A binder for this site has to satisfy two kinds of chemistry at once. The target, a TonB C-terminal domain-containing protein from Cytophagales, presents aromatic and aliphatic side chains interspersed with lysines and an arginine. Covering the greasy surface means also accommodating the positive charges beside it.

Target sequence: MTFKYFNFPISTFVYTSLVGMMLVSCGGGETSYSLTKKETEKKEDFSDKDTYSTESEADVMAWVKEKPAYIGGKKEMYNFIKNNLIIPEEAKKAKVSGMVFVRFIVEKDGKITNPKIIKGLGHGCEEAAKNVIMSMPDWKPGMQEGKPVRVYHSLPIAFSSK

Starting design, a 73-residue minibinder: DDPVLDFQERVVDLFTRFMRDNGVFEPDSEPMSDREMRDFVERFMRENGISLDFFPVIELLIEYLNYDFDFKQ

Co-folded model of the target and the binder:
């Protein structure tokens, strides 16, 4: 059983999350799951209904050929995080250790917007992680066919009470 | 409310458990080479039916692994 048919970025994930509503009505034949699709790419862009953010995320890409990058490279990015992350006092008292995972948008001009927590630790760590991400200098934007595009990026932010 | 975000959270949870079950967090664990990390993530993705073409997740998990091992000297 192969999952190569999971290649579609966002619609594949929506399918996975909502599979309970969709009867697996295989037509018989070659059961190809690559596009079991009720939601082809004309899938109604939820952003056309009062989205949660002020700007639409419908044109934000999940993957691009040339990925966005922290200017200076990954080592310098993680040094920035280490030097600028403020461990909340509540997290220190609770001796919290682990990672907060943040998804954000790298805009066409390299600015970071719309941070969202993929997984947190509690104890104020989520806001601390968002704050350090939002304090970063502008990134190199993602590129598709030579043009800057909006793209999601995700980072782990380590919290360690020493 | 955000199915992509919910899926990413689930993947992180599953990968954290996978790392724990494979001894990644043990003090005596040896650092993985770059190839070993990629093979480890690839195995996780395969065992959980997650497409290997989903680069945002793969990149995140590689960074997750690297973060822990970069601080082990």
């Amino acid at each position: 059983m192969t999952f190569k048919y999971f290649n579609f970025p966002i619609s594949t994930f929506v399918y996975t999350s909502l599979v309970g509503m969709m009867l697996v009505s295989c037509g018989g034949g070659e059961t190809s799951y690559s596009l079991t699709k009720k939601e082809t790419e004309k899938k109604e862009d939820f952003s056309d209904k009062d989205t949660y953010s002020t700007e639409s995320e419908a044109d934000v890409m999940a993957w691009v050929k040339e990925k966005p990058a922290y200017i200076g490279g990954k080592k310098e990015m993680y040094n920035f995080i280490k030097n600028n992350l403020i461990i909340p006092e509540e997290a220190k008292k609770a001796k919290v250790s682990g990672m907060v995972f943040v998804r954000f948008i790298v805009e066409k001009d390299g600015k970071i917007t719309n941070p969202k927590i993929i997984k947190g630790l509690g104890h104020g760590c989520e806001e601390a992680a968002k704050n350090v991400i939002m304090s970063m200098p502008d990134w190199k934007p993602g590129m598709q066919e030579g043009k800057p595009v909006r793209v999601y990026h995700s980072l782990p932010i380590a919290f360690s009470s020493k | 409310d955000d199915p992509v975000l919910d899926f990413q959270e689930r993947v992180v949870d599953l990968f954290t458990r996978f790392m724990r079950d494979n001894g990644v967090f043990e003090p005596d664990s040896e650092p993985m080479s770059d190839r070993e990390m990629r093979d480890f993530v690839e195995r996780f993705m395969r065992e959980n039916g997650i497409s290997l073409d989903f680069f945002p997740v793969i990149e995140l998990l590689i960074e997750y692994l690297n973060y822990d091992f970069d601080f082990k000297q």

Nothing here was measured: every structure and effect comes from a structure prediction model.

The binder's first helix lies against a target strand carrying I118 and K119, while its third helix reaches from target W63 across F101 and M99 to Y78. Each step mutates the reference, meaning the best design so far, and is compared with it. Mutations are always in the binder, and target residues are identified as such.

## Step 1: Q8V+F55M+E59L

Q8 rests on target I118, F55 leans on target W63, and E59 forms a salt bridge with target K67. With all three replaced, predicted affinity is lower, and the starting design remains the reference. The variant cannot be placed reliably on the target. Leucine cannot keep the salt bridge, which may contribute, but the three effects are not separable.

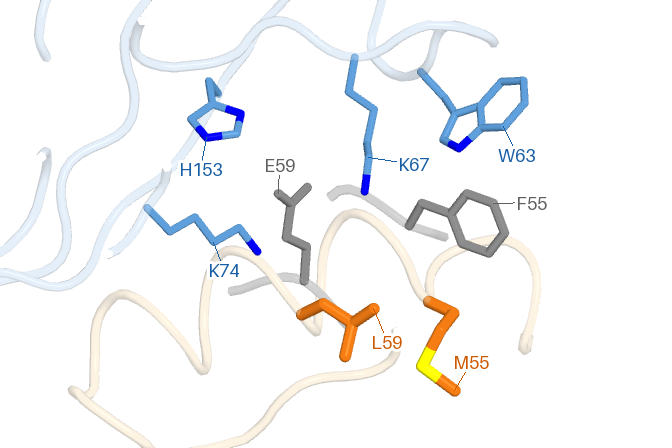
F55M+E59L laid onto the earlier pose, with old side chains gray, new ones orange, and target W63, K67, K74 and H153 blue. Each close-up shows one of several predicted models, with close polar atoms joined by dashes; the text follows the consensus of the predictions, so the two can differ.

## Step 2: I50L+D70A

Neither I50, in a loop, nor D70, in the third helix, has a consistent partner on the target. Predicted affinity is about the same, so the pair is set aside. The binder moves, but leucine and alanine find no lasting contacts either, which probably explains the indifference.

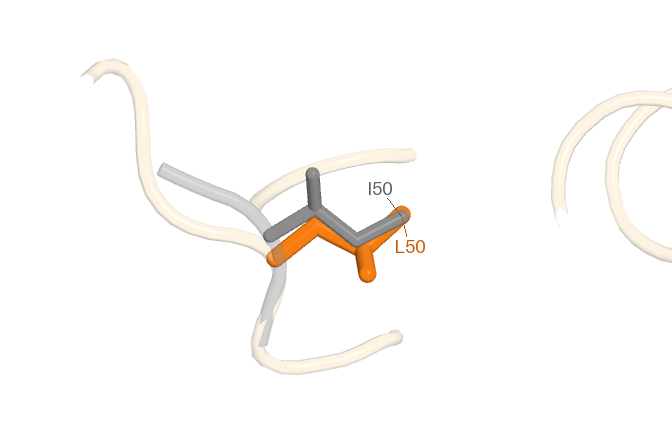
I50L, with the old binder laid onto the new pose and no target residue near enough to draw.

## Step 3: E9Q+Y67R

E9 lies against target I118 and K119, while Y67 sits among target Y78, M99, P156, I157 and A158. The combination is computed to be roughly neutral and is not kept. Q9 hydrogen-bonds to the backbone of target I117 and I118, whereas R67 loses target I157 and A158. A gain may offset a loss, or both mutations may simply be tolerated.

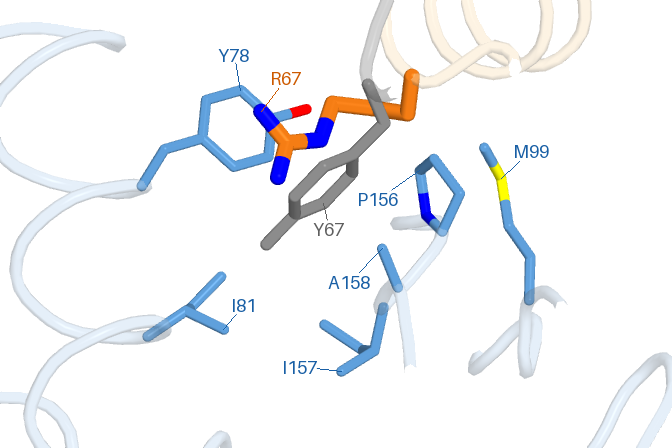
Y67R among target Y78, I81, M99, P156, I157 and A158.

## Step 4: Q8I+F55G

This pair puts a branched hydrocarbon where Q8 meets target I118 and removes the ring that F55 lays on target W63. Predicted affinity hardly changes, and the reference stays. I8 keeps its partner, while G55 only grazes the tryptophan. Binder P56 now settles against that ring, perhaps compensating for the missing phenylalanine.

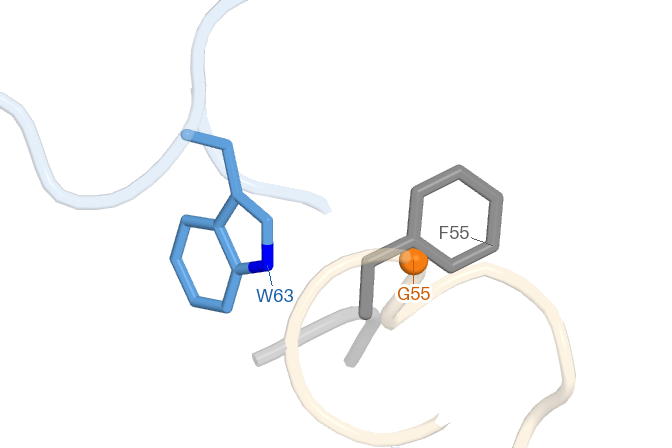
F55G beside target W63.

## Step 5: Y64I

Y64, in the third helix, covers target M99 and F101. Isoleucine here is computed to be unfavorable, so tyrosine stays. No dependable bound arrangement emerges, but this time a single mutation is responsible. A short, branched side chain probably cannot span the methionine and phenylalanine as a broad ring does.

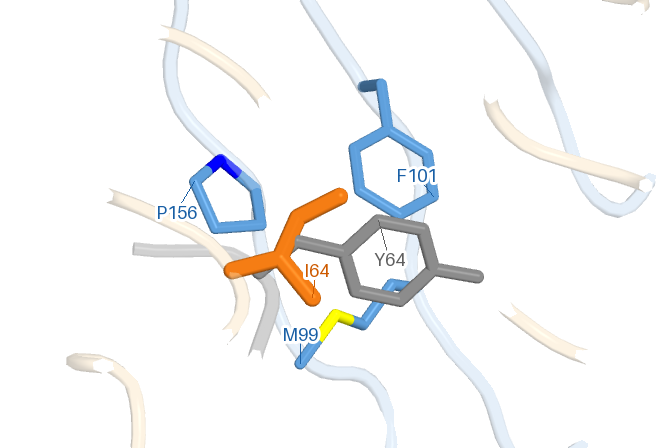
Y64I near target M99, F101 and P156.

## Step 6: D70Y

D70, which makes no regular contact with the target, becomes tyrosine. Predicted affinity is higher, and D70Y enters the reference. The ring lies against target K75 and Y78, although the binder's adjustment costs E63 its hydrogen bond to target Y78. Since alanine found no partner here in step 2, the benefit probably comes from added reach and surface more than from removing a charge.

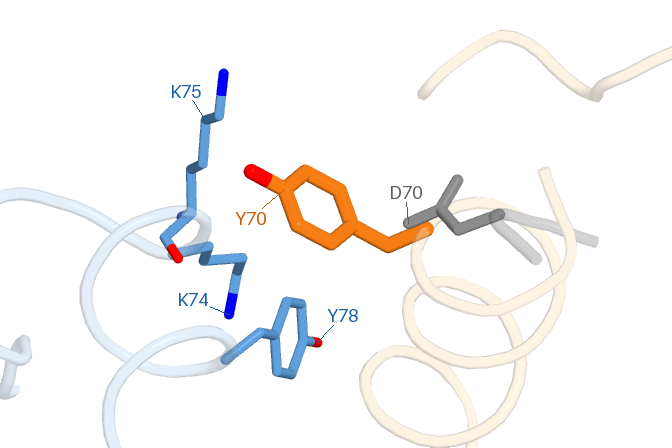
D70Y with target K74, K75 and Y78.

## Step 7: G49V+E59Y+Y70I

G49 is a loop residue without a target partner, E59 pairs with target K67, and Y70 touches target K75 and Y78. Together, the replacements are computed to be strongly unfavorable and are dropped. The model cannot settle on a placement. Restricting a flexible loop, deleting a salt bridge and losing a ring are all plausible costs.

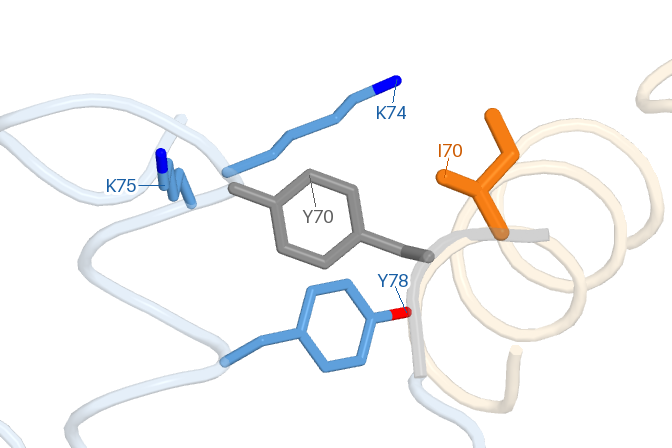
Y70I near target K74, K75 and Y78.

## Step 8: V12L+S51G

V12 contacts target F101 and K119 from the first helix, and loop residue S51 just brushes target N7. Predicted affinity is essentially unchanged, as is the reference. L12 keeps both of valine's partners, while G51 has none. Position 12 seems to have room for a slightly larger hydrophobic group without needing one.

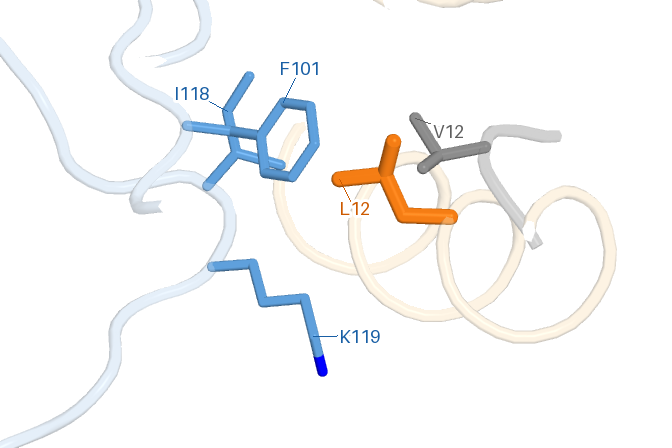
V12L against target F101, I118 and K119.

## Step 9: D13Q+Y70W

D13 forms a salt bridge with target K119, and Y70 rests on target K75 and Y78. This variant has lower predicted affinity and is not retained. W70 reaches the same partners as tyrosine, and Q13 still touches the lysine but cannot pair with its charge. The lost bridge is the more visible explanation, though the bulkier ring may also fit less well.

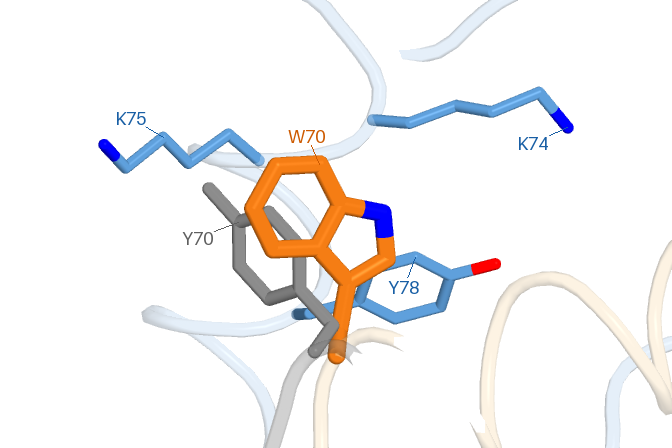
Y70W beside target K74, K75 and Y78.

## Step 10: E63W+N66Y

E63 pairs with the charge of target K74, while N66 lightly touches target K74 and Y78. With aromatics at both positions, predicted affinity is far lower, and neither is carried forward. The modelled complex is too uncertain to yield contacts. Losing the acid while crowding large rings around the lysine is a reasonable suspicion.

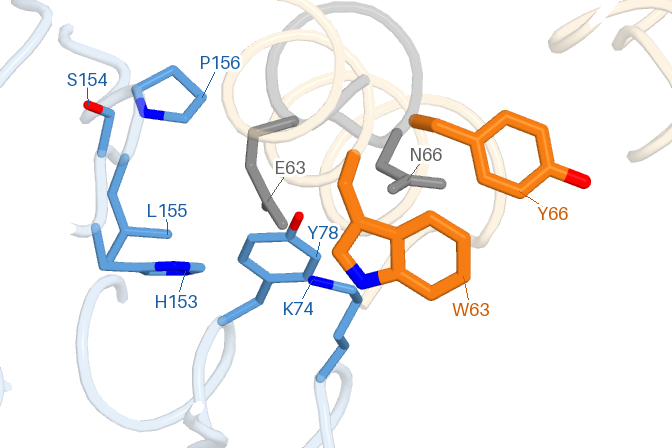
E63W+N66Y laid onto the earlier pose, near target K74, Y78, L155 and P156.

## Step 11: D68Y

D68 sits late in the third helix, with no persistent hold on the target. Tyrosine in its place is computed to be favorable and joins D70Y in the reference. Y68 reaches target M99, whose flexible, sulfur-containing side chain suits an aromatic neighbor. The likely benefit is a wider hydrophobic contact, and shedding a charge beside that patch may help too.

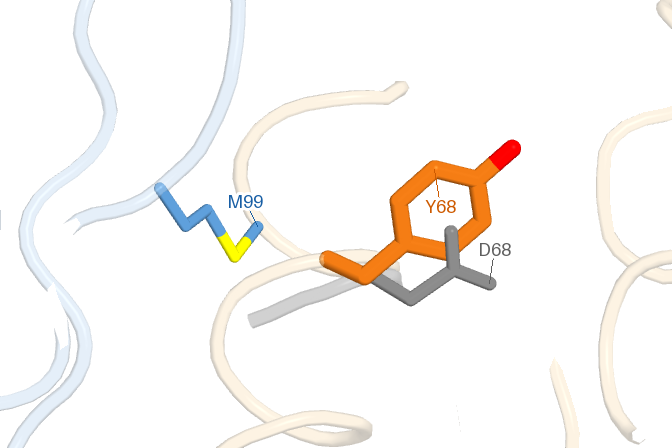
D68Y next to target M99.

## Step 12: R10L+N66Y

R10 has no regular target partner, and N66 only skims target K74 and Y78. Predicted affinity stays about level, so the reference holds. L10 remains unengaged. Y66 leans on target K74, but Y70 loses target Y78, suggesting an exchange of contacts. The tolerance of N66Y here points toward E63W as the larger problem in step 10, although the backgrounds differ.

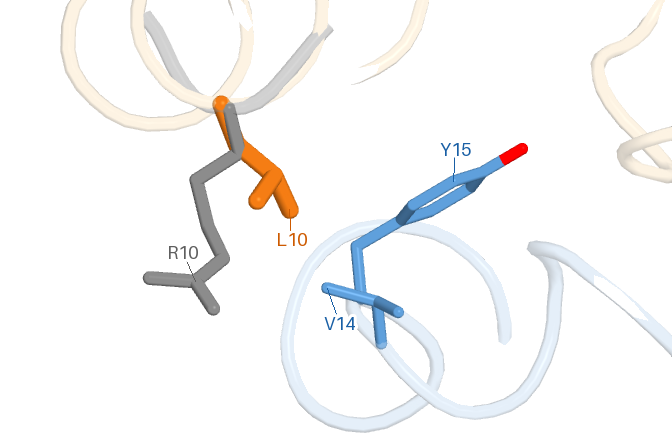
R10L, with the old binder laid onto the new pose and target V14 and Y15 drawn.

## Step 13: L5K+E59D+L60P

L5 nestles against target R103, K116 and I118, and L60 also touches that isoleucine. E59 contacts target W63 and bridges to target K67. The trio is computed to be highly unfavorable and is discarded. With no trustworthy placement, only general chemistry offers reasons: lysine brings positive charge toward positive neighbors, aspartate shortens the acid's reach, and proline tends to disrupt a helix.

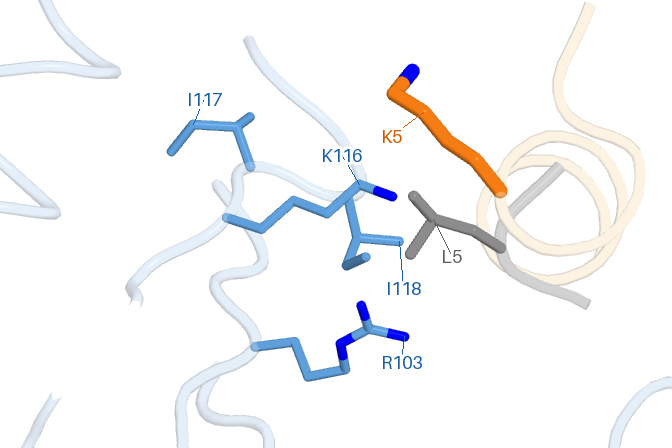
L5K near target R103, K116, I117 and I118.

## Step 14: F55H

F55, which lies on target W63, becomes the smaller, more polar histidine. There is no appreciable change in predicted affinity, and the reference keeps phenylalanine. H55 maintains the contact and P56 joins it, while L60 leaves target I118. Together with step 4, this suggests that position 55 is undemanding.

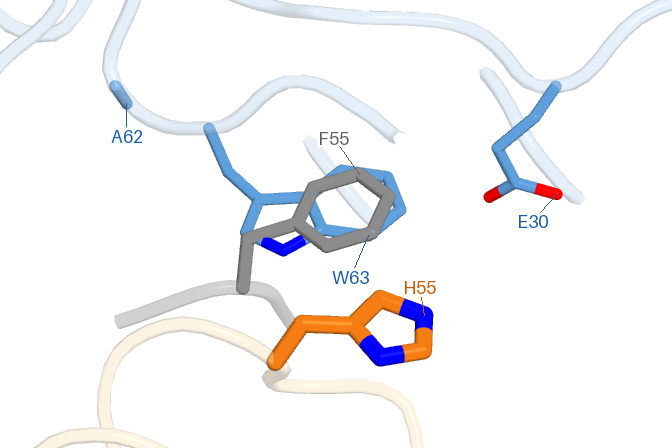
F55H with target E30, A62 and W63.

## Step 15: E9G+F71L

E9 runs alongside target I118 and K119, and F71 touches target Y78. Predicted affinity is much higher, and both mutations pass into the reference. The new residues make only glancing contacts, G9 with target I118 and K119 and L71 with target M99 and A158.

Elsewhere, P56 gains target W63 and Y70 hydrogen-bonds to target N79, while Y67 loses a hydrogen bond to the backbone of target A158. Smaller side chains may let the whole binder seat better, but the contacts do not fully explain so large an effect, and neither mutation can be credited alone.

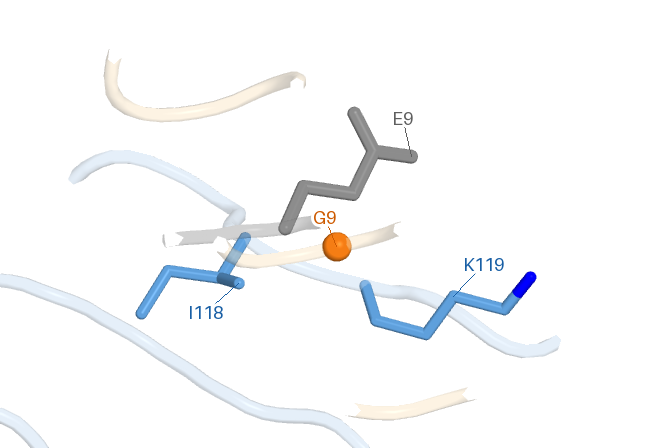
E9G beside target I118 and K119.

## Step 16: G9I+F54L

G9 scarcely meets target I118 and K119, and loop residue F54 has no stable target contact. Replacing both is computed to be very unfavorable, so the reference stands. I9 presses on target I118, D13 loses its packing against target K119, and L54 stays unengaged. Bulk at position 9 may displace the first helix, though F54L could instead disturb the binder's own fold.

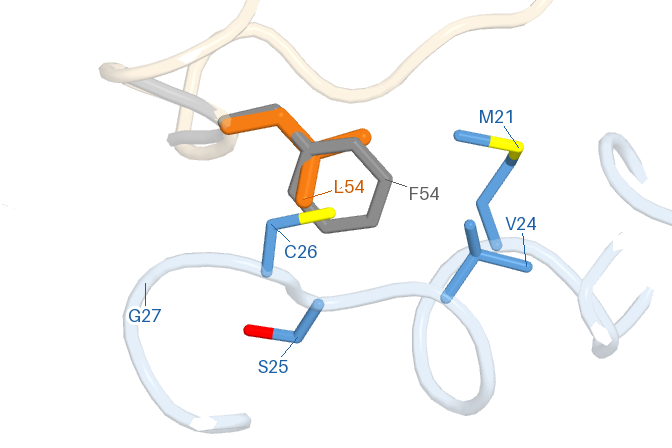
F54L, with the old binder laid onto the new pose, near target M21, V24, S25, C26 and G27.

## Step 17: D6R+F55H+N66Q

D6 lacks a consistent partner, F55 rests on target W63, and N66 is at the margin of target K74 and Y78. Predicted affinity is higher, and the reference takes all three mutations. The longer Q66 hydrogen-bonds to target K74, H55 keeps the tryptophan, and R6 makes no lasting contact. F55H alone was neutral earlier, so the new hydrogen bond is an appealing explanation, but an indirect effect of D6R remains possible.

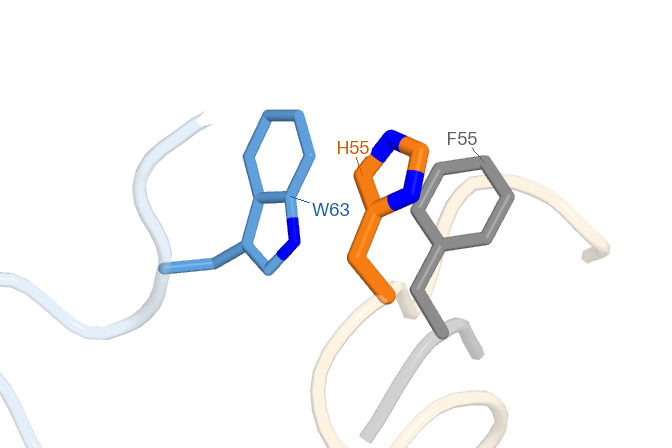
F55H against target W63.

## Step 18: Y67L+Y70L

Y67 spans target Y78, M99, P156, I157 and A158, while Y70 touches target Y78 and hydrogen-bonds to target N79. The two leucines give lower predicted affinity, so both tyrosines stay. L67 no longer reaches target I157 or A158, and L70 cannot form the hydrogen bond. Arginine lost the same contacts at position 67 without a net penalty in step 3, which hints that position 70 matters here, though neither step isolates it.

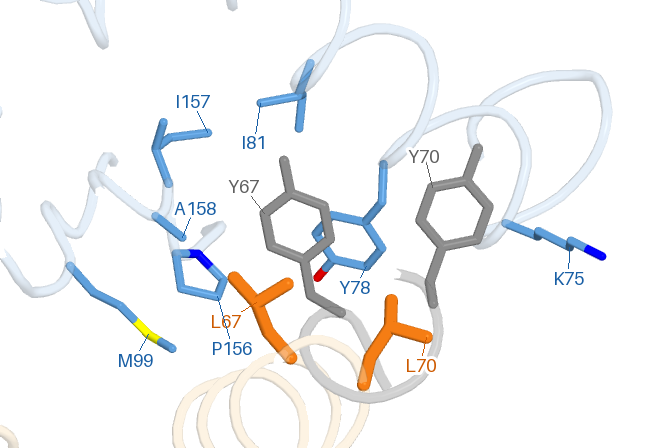
Y67L+Y70L among target K75, Y78, M99, P156, I157 and A158.

## Step 19: D2Y+E63L

Both acids form salt bridges, D2 with target R103 and E63 with target K74. Their replacement is computed to be unfavorable and is not adopted. Y2 finds no steady partner, L63 lies against target K74, L155 and P156, and both L5 and L60 slip off target I118. The new hydrophobic contacts apparently fail to repay the lost charge pairs and packing.

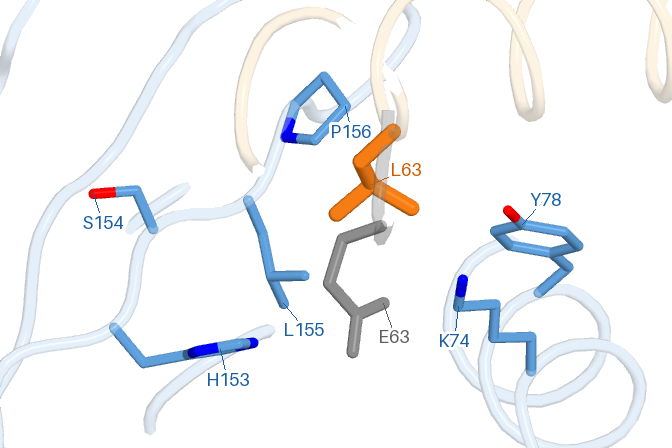
E63L near target K74, Y78, L155 and P156.

## The resulting design

The best design overall is the reference from step 17. It differs from the start by D6R+E9G+F55H+N66Q+D68Y+D70Y+F71L, has much higher predicted affinity, and forms a confidently modelled interface.

Final sequence: DDPVLRFQGRVVDLFTRFMRDNGVFEPDSEPMSDREMRDFVERFMRENGISLDFHPVIELLIEYLQYYFYLKQ

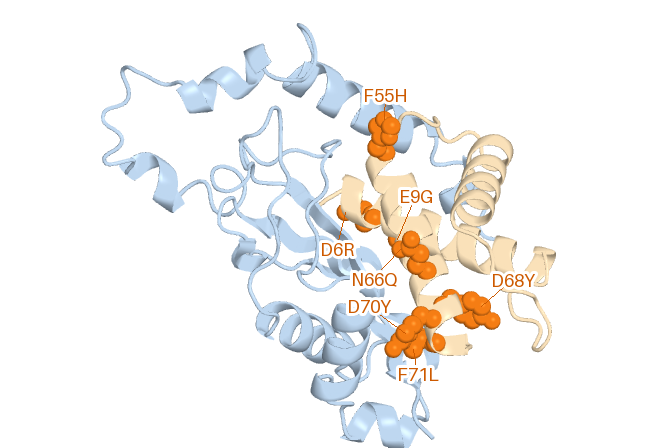
The whole final complex, with the target pale blue, the binder pale orange, and side chains that differ from the start as orange spheres.

## What this target wants

The predictions favor a third helix rich in tyrosine. Y64 covers target M99 and F101, Y67 fills the area around target Y78 and P156, and Y70 combines contact with target Y78 and a hydrogen bond to target N79. Single mutations support tyrosine at positions 64, 68 and 70, although Y68's contact with target M99 is not a steady feature of the final complex. Aliphatic side chains supply further packing: L5 and L60 on target I118, V12 on target F101, and P56 on target W63.

Around this surface, the favored designs offer acids to the target's positive charges, with D2 facing target R103, D13 facing target K119 and E63 facing target K74. Q66 adds a hydrogen bond to that last lysine, and E59 sits against target K67. Every variant that replaces one of these four acids has lower predicted affinity, though always in company with other mutations.

Position 55 appears permissive, while glycine at 9 and leucine at 71 are favored as a pair. The predictions argue against trading the ring at 64 for isoleucine. Less directly, they also discourage aliphatic residues at 70, a branched side chain at 9, tryptophan at 63, positive charge at 5 and proline at 60.